Designing an antibody against isopentenyl-diphosphate delta-isomerase

This site on bacterial isopentenyl-diphosphate delta-isomerase mixes acidic side chains and lysines with aromatic and aliphatic ones, across helices, strands and loops. A binder has to cover the nonpolar surface without stripping water from charged groups and leaving them unpaired.

Target sequence: MEKVVLVNSQDEVLGQMEKMQAHENGLLHRAFSVFLFNKQGEMLLQKRAGEKYHSPNQWTNACCSHPRLGESYPDAAKRRIKEELGIDCDLTEKFHFIYKADVGDGLWEHELDYVFTGDFDGDFNLNPDEVSEIRYISLADLQKEIAENPDHFTEWFKIILDEYLSQLK

Starting antibody Fv: VH: QVQLQQSGAELVKPGASVKLSCKASGYIFTIYFIYWVKQRPGQGLEWIGEIYPKHGNTNFNEKFKSKATLTVDKSSSTAYMQLSSLTSEDSAVYYCTRESQKFYWGQGTLVTVSA VL: DIQMTQSPASLSVSVGETVTITCRASENVYDFLAWYQQKQGKSPQLLVYAADSLEDGVPSRFSGSGSGTQYSLKINSLQSEDFGSYYCQHNYGILPTFGGGTKLEIK

Modelled complex:
């Protein structure tokens, strides 16, 4: 049973909670987002597997997940890109932010999200339980796709691109 | 830049309804909560409720559950609040606001309920 | 719903004085506490967020403190532009609420 780390707005630990309970109650918890780019400067997207508890079959950044209690954000990010994508790469922390989103079916996202970037051009070994597809896309084409079909993309990914795009550099 | 442009002042009779609008620009309308706030003359701020435009899902302050109805029109990036069964207690300035890292506020709409 | 009790409701003070406004939550709000200033006829303006973090551009004579259920806004050496109304607001969980406000008037 997966748990998340509950925090206050200053990232001080308040405890742990079962992941679904935290999402049902809109409680702030730790998260991270990884953005990967190839040599051409294109962004890696993953398509979330159909069995994910919210936002199934939507496109998003390379990896999004939750640190465990006592796990640092960089260690959690490296752990999950290995688990989901089968890769290792160097990651740079860029910024953090807090967001709320209604992801439907009585679930809310309320996350303190630490954002990492990295460069990767190698081979992947996808975990099909987590990720159904990947692709690279230019930022211009990505923004066009989001404008045309916003419901194909996760809420947090759209927030990051809408408000924090310049900070990904 | 984020802007919330609210509709103009309303003079309405007791027992009537009024629909206020809040047109958003400068951001992706569907992915941020819109909140509505009431302020009576010389009094404090009260949260009325919230709506998430993507789904249209709402949550209300208990005081306002039977008074206010929140909707959106995604094609025009406009949020609406309808106030029903108006009384003099409903005379106030009403704000819409959008949350992200900070709240962005509309300019307010004055509603005056007068016989 | 989490209720916010703000005190005092009004203050009449002179330029140069130091003022403390308090806000009590009916339950722990975990530092999801903001302070706003409102001038007559204007929208509220953020002063402090996360209980003690000063918004960019706000003068350093403003400070927030507190935790749990008890929070304060302090204004050192009041200036003439500081008169107006002040509100605390929690944003813990799904539904935020405001305190009742404090009207700060020139003596």

All structures and outcomes here are computed predictions, untested by experiment. Numbering runs sequentially along each chain. Antibody residues are marked heavy-chain or light-chain, and unmarked residues belong to the target. Each round edits the baseline, the best design so far.

1. Heavy-chain I28 lies against D162, and light-chain I94 against W108. What verdict would you give heavy-chain I28M with light-chain I94R? Favourable: predicted binding goes up, and both enter the baseline. The methionine keeps a backbone hydrogen bond to D162 and also reaches I146 and K158, while the arginine still rests on W108. Methionine's longer reach may help, but neither edit is tested alone.

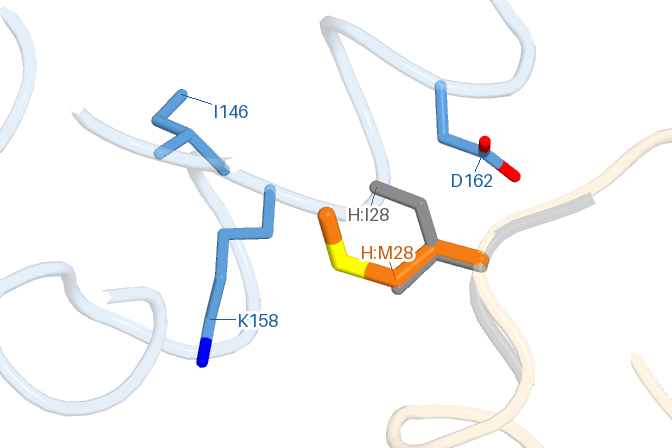
Heavy-chain I28M near I146, K158 and D162, with the old side chain gray, the new orange and target residues blue. Each close-up shows one of several predicted models, with close polar atoms joined by dashes; the discussion ignores those that don't recur across predictions.

2. Light-chain N91 and G93 both hydrogen-bond to K100. What are light-chain N91D and G93W likely to do to binding? They are predicted to enhance it, and both are kept. The aspartate retains only a backbone bond to K100, while the tryptophan trades that position's bond for contact with N25, G26 and W108. Added burial or a negative charge near the lysine could be responsible.

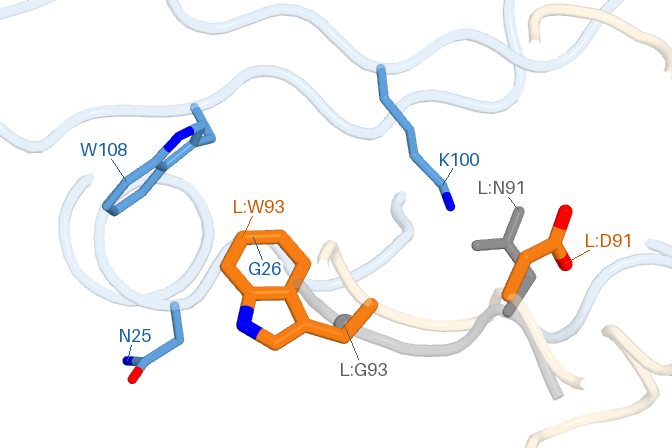
Light-chain G93W and N91D with N25, G26, K100 and W108.

3. Heavy-chain Y52 touches A101 and D102 and hydrogen-bonds to E155, heavy-chain E99 pairs with K100, heavy-chain S100 bonds to E163, and light-chain Y30 touches N8 and L14. Would heavy-chain Y52L, E99D and S100A plus light-chain Y30H make a stronger or weaker binder? Much weaker, by prediction. The histidine adds a backbone bond to S9, but the shortened heavy-chain residues lose their polar links, which probably costs more.

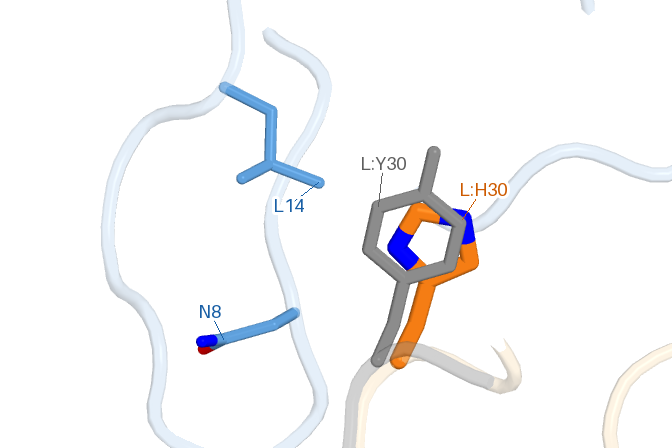
Light-chain Y30H with N8 and L14.

4. Heavy-chain E99 forms a salt bridge with K100, and light-chain W93 covers N25, G26 and W108. Does heavy-chain E99Y with light-chain W93G lose or gain affinity? Neither: predicted affinity is about level, so the baseline stands. The tyrosine lies against K100, and the glycine hardly reaches the target. The edits may each be neutral or may offset one another.

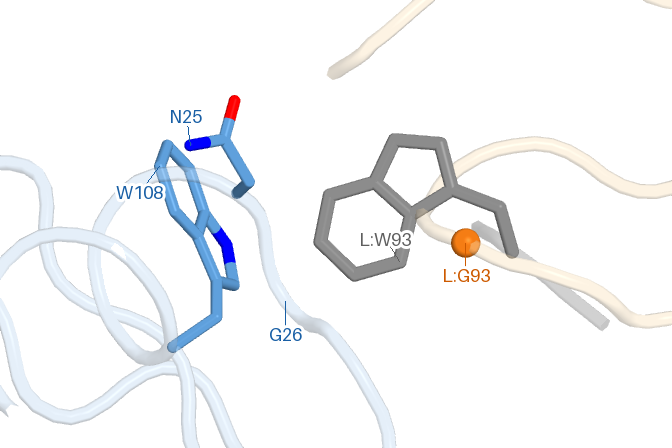
Light-chain W93G with N25, G26 and W108.

5. Heavy-chain Y32 touches I159 and hydrogen-bonds to D162 and E163, heavy-chain Y104 grazes E163, and light-chain F32 meets S9, L28 and I98. How would you judge heavy-chain Y32F and Y104R with light-chain F32Y? Very unfavourable: predicted binding drops sharply. The arginine finds no stable partner, and the new tyrosine sits against I98 and K100. The phenylalanine lacks the hydroxyl that bonded to the acids, a plausible contributor.

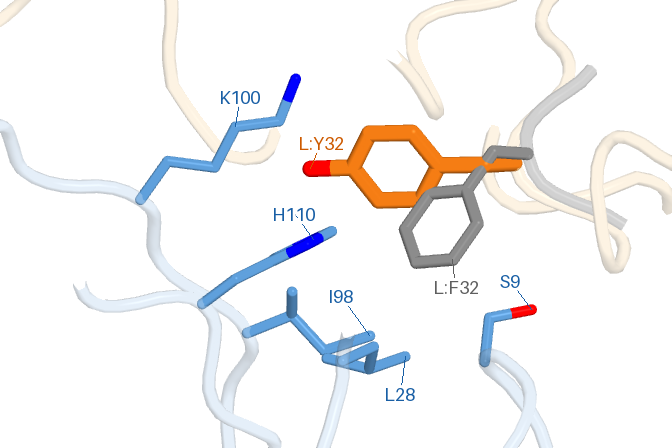
Light-chain F32Y with S9, L28, I98, K100 and H110.

6. Heavy-chain E99 and S100 bond to K100 and E163 respectively, light-chain D52 skims Q10, and light-chain W93 covers N25, G26 and W108. What should heavy-chain E99Y and S100L with light-chain D52N and W93G do to binding? They enhance it in the prediction, and all four carry forward. The leucine nestles among target Y99, I159, E163 and Y164, while the tyrosine and the glycine backbone engage K100. Comparison with round 4 points to the two additional edits. Since the asparagine still only skims Q10, leucine burial is the likelier cause.

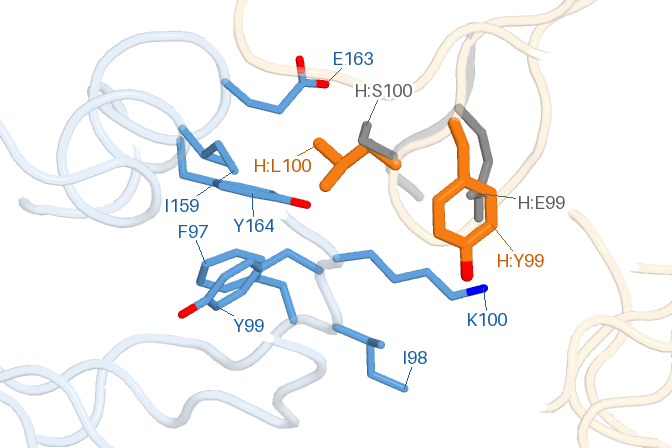
Heavy-chain S100L and E99Y with target Y99, K100, I159, E163 and Y164.

7. Heavy-chain Y52 contacts A101, D102 and E155, light-chain Y30 touches N8 and L14, and light-chain S53 brushes Q10. Would heavy-chain Y52N with light-chain Y30N and S53G bind more strongly or more weakly? Far more weakly, as modelled. No reliable bound arrangement emerges, so new contacts cannot explain the result, though removing two aromatic rings may matter.

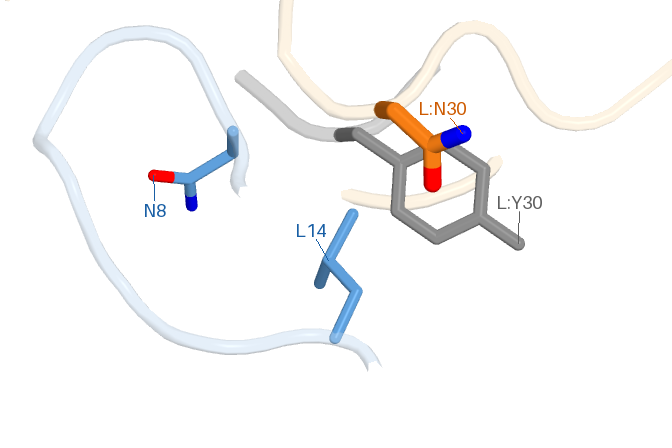
Light-chain Y30N with N8 and L14.

8. Heavy-chain Y27 grazes D162, heavy-chain I31 touches K158 and I159, heavy-chain Y52 spans A101, D102 and E155, and light-chain R94 rests on W108. Is affinity lost or gained with heavy-chain Y27P, I31T and Y52H plus light-chain R94T? A large loss is predicted. The antibody cannot be placed with confidence, leaving the cause unresolved.

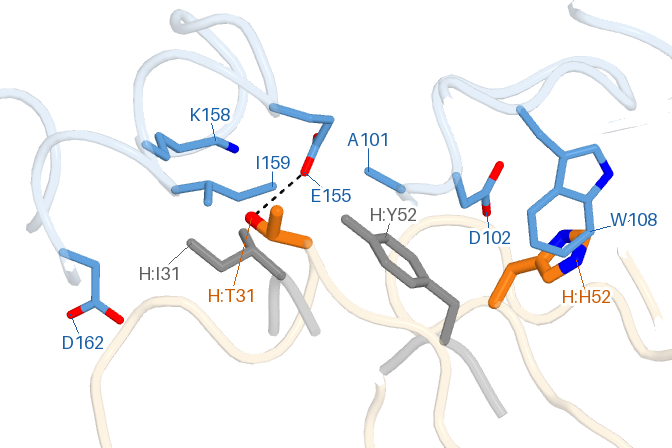
Heavy-chain I31T and Y52H with A101, D102, E155, K158 and I159.

9. Heavy-chain I31 touches K158 and I159, heavy-chain L100 sits among target Y99, I159, E163 and Y164, and light-chain F32 meets S9, L28 and H110. What is your verdict on heavy-chain I31V and L100F with light-chain F32E? Favourable: computed binding rises, and all three join the baseline. The valine keeps the same partners, the phenylalanine additionally reaches F97, and the glutamate touches N8 and hydrogen-bonds to the side chain and backbone of S9. Fuller aromatic packing and a better polar match may both contribute.

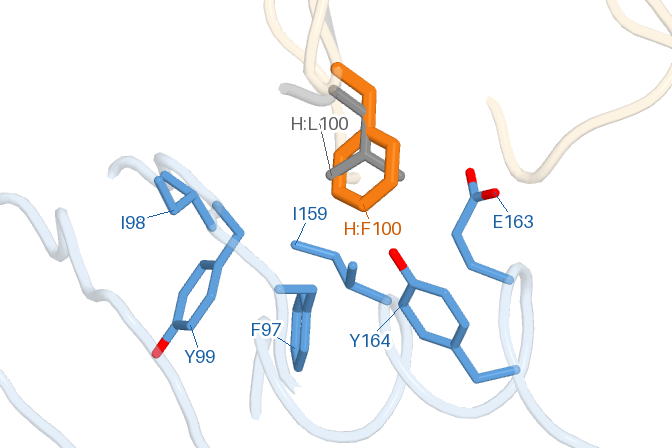
Heavy-chain L100F with target F97, Y99, I159, E163 and Y164.

10. Heavy-chain Y27 grazes D162, while light-chain Y30 touches L14 and makes a backbone bond to N8. What are heavy-chain Y27R and light-chain Y30I likely to do to binding? They are expected to diminish it. The arginine bonds to the D162 backbone and pairs with E163, but heavy-chain R98 loses its own bridge to E163, suggesting competition for one acid. The isoleucine touches N8 and L14 without the backbone bond.

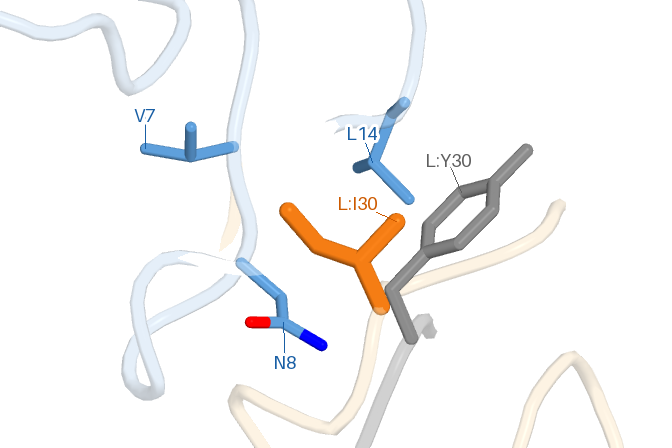
Light-chain Y30I with V7, N8 and L14.

11. Heavy-chain Y32 bonds to D162 and E163, light-chain E32 bonds to S9, light-chain A50 touches Q10, and light-chain G93 makes only glancing contacts. Would heavy-chain Y32G with light-chain E32L, A50E and G93Y give a stronger or weaker binder? A much weaker one is predicted. The new glycine loses steady contact, and the leucine touches S9 without bonding. New backbone bonds to Q10 and K100 apparently cannot compensate.

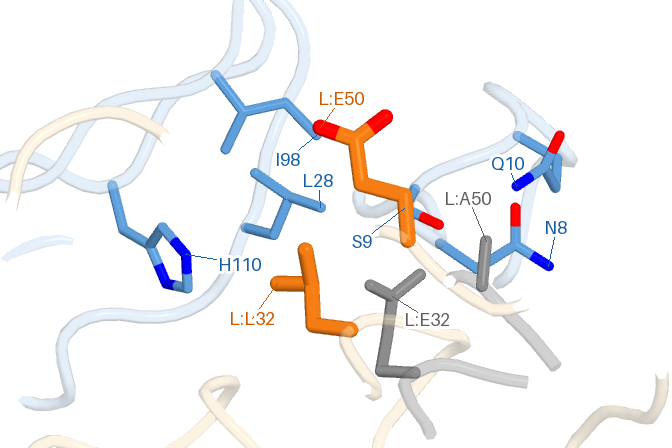
Light-chain E32L and A50E with N8, S9 and Q10.

12. Heavy-chain Y52 lies across A101 and D102 and bonds to E155, while light-chain A50 touches Q10. Does heavy-chain Y52Q with light-chain A50S lose or gain affinity? Predicted affinity falls steeply. The serine makes a backbone bond to Q10, but the glutamine scarcely reaches E155, and heavy-chain F33 loses contact with K100 and A101. The tyrosine may therefore help seat a neighbouring ring.

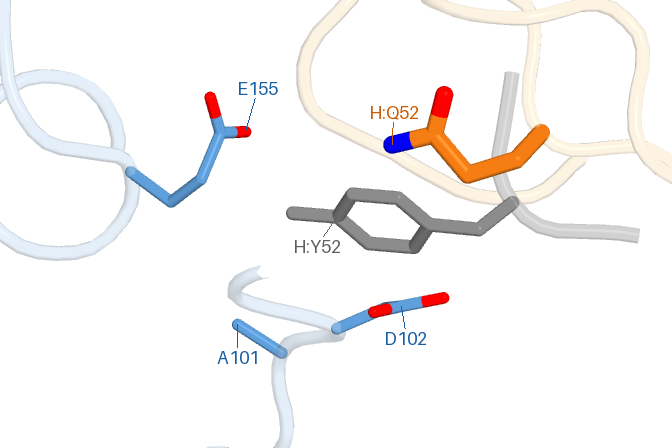
Heavy-chain Y52Q with A101, D102 and E155.

13. Heavy-chain Y32 hydrogen-bonds to D162 and E163, and heavy-chain Y52 to E155. What verdict do heavy-chain Y32F and Y52V deserve? Strongly unfavourable for modelled binding. The phenylalanine still touches I159 and E163, and the valine touches only D102. Neither side chain can donate a hydrogen bond, which probably leaves the acids poorly satisfied.

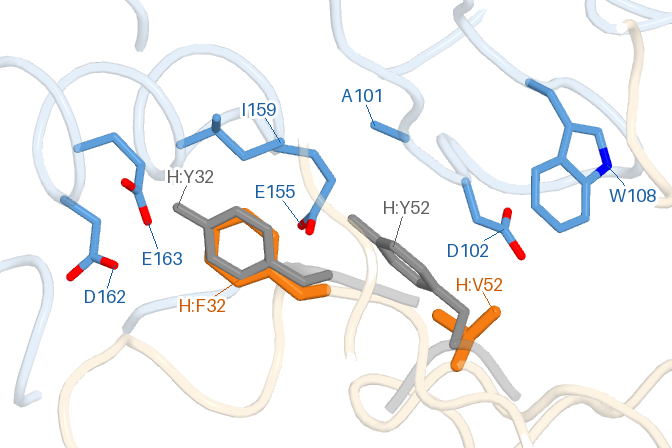
Heavy-chain Y32F and Y52V with D102, E155, I159, D162 and E163.

14. Heavy-chain Y52 and K54 both engage E155, heavy-chain F100 sits among target F97, Y99, I159, E163 and Y164, and light-chain R94 covers N25, G26 and W108. How should heavy-chain Y52K, K54R and F100Y with light-chain R94Y affect binding? They are predicted to diminish it greatly. The lysine and new arginine both pair with E155, the latter also with D151, and the new tyrosines bond to Y164 and the E24 backbone. Yet contacts with F97 and A101 are lost, suggesting that added polar links cannot replace close fit.

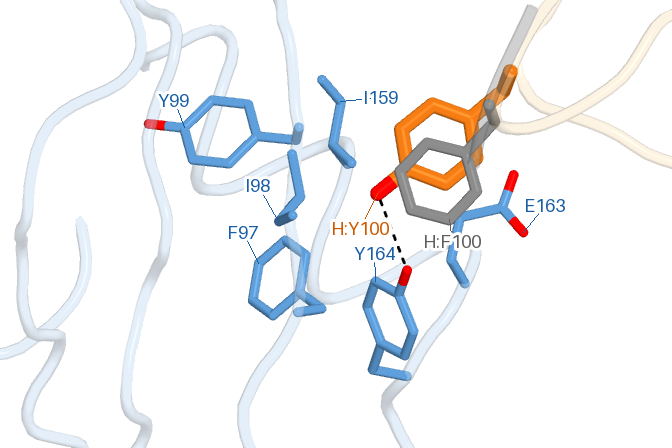
Heavy-chain F100Y with target F97, Y99, I159, E163 and Y164.

15. Heavy-chain Y52 contacts A101, D102 and E155, and heavy-chain F100 reaches F97 and its neighbours. Is affinity gained or lost with heavy-chain Y52W and F100Y? It is lost by a wide margin in the prediction. The tryptophan touches D102 and E155 but misses A101 and the hydrogen bond, while the new tyrosine bonds to Y164 and gives up F97. Aromatic character alone seems insufficient, though the edits cannot be separated.

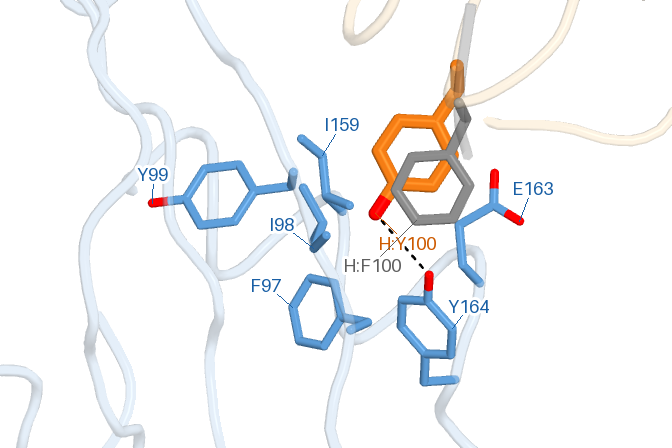
Heavy-chain F100Y beside target F97, I98, Y99 and Y164.

16. Heavy-chain F100 reaches F97, light-chain E32 bonds to S9, and light-chain R94 covers N25, G26 and W108. Would heavy-chain F100L with light-chain E32F and R94L make a stronger or weaker binder? Weaker, as computed. The F97 contact and S9 hydrogen bonds disappear, and light-chain L94 touches only W108. This fits the reading of round 9, although the third edit may share the cost.

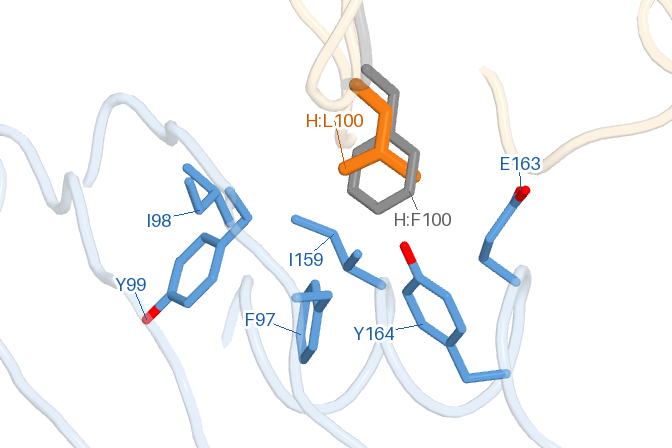
Heavy-chain F100L with target F97, Y99, I159, E163 and Y164.

The best design is the baseline from round 9, predicted to bind far better than the start. It carries heavy-chain I28M, I31V, E99Y and S100F, and light-chain F32E, D52N, N91D and I94R.

Final sequence: VH: QVQLQQSGAELVKPGASVKLSCKASGYMFTVYFIYWVKQRPGQGLEWIGEIYPKHGNTNFNEKFKSKATLTVDKSSSTAYMQLSSLTSEDSAVYYCTRYFQKFYWGQGTLVTVSA VL: DIQMTQSPASLSVSVGETVTITCRASENVYDELAWYQQKQGKSPQLLVYAANSLEDGVPSRFSGSGSGTQYSLKINSLQSEDFGSYYCQHDYGRLPTFGGGTKLEIK

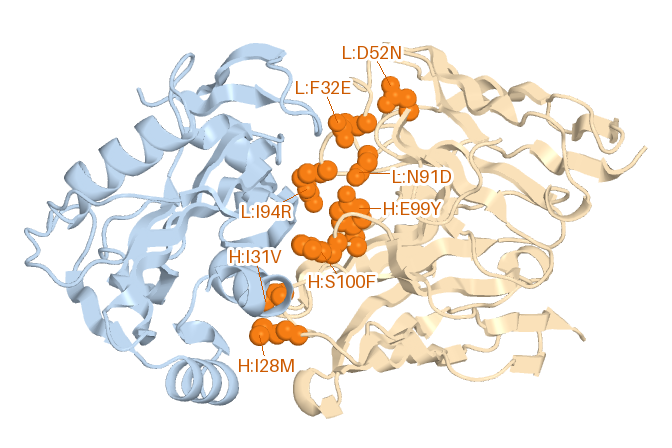
The final complex, with the target pale blue, the antibody pale orange and side chains that differ from the start as orange spheres.

The predictions favour tyrosine at heavy-chain positions 32 and 52, where a ring supplies packing and a hydroxyl meets the target's helical acids. Every variant replacing either fares far worse, though always alongside other edits. Heavy-chain position 100 suits a large nonpolar side chain, with phenylalanine reaching target F97 as well as Y99, I159 and Y164.

Around this core, the favoured design surrounds target K100 with heavy-chain F33 and Y99 and the acidic light-chain D91. Heavy-chain K54 and R98 pair with E155 and E163 respectively, and nonpolar heavy-chain M28 and V31 lie against K158. Light-chain E32 accepts hydrogen bonds from S9, and light-chain R94 stretches across N25, G26 and W108.

The predictions argue against trading fitted rings for extra salt bridges, adding a cation beside an acid that is already paired, and assuming that one aromatic side chain can stand in for another.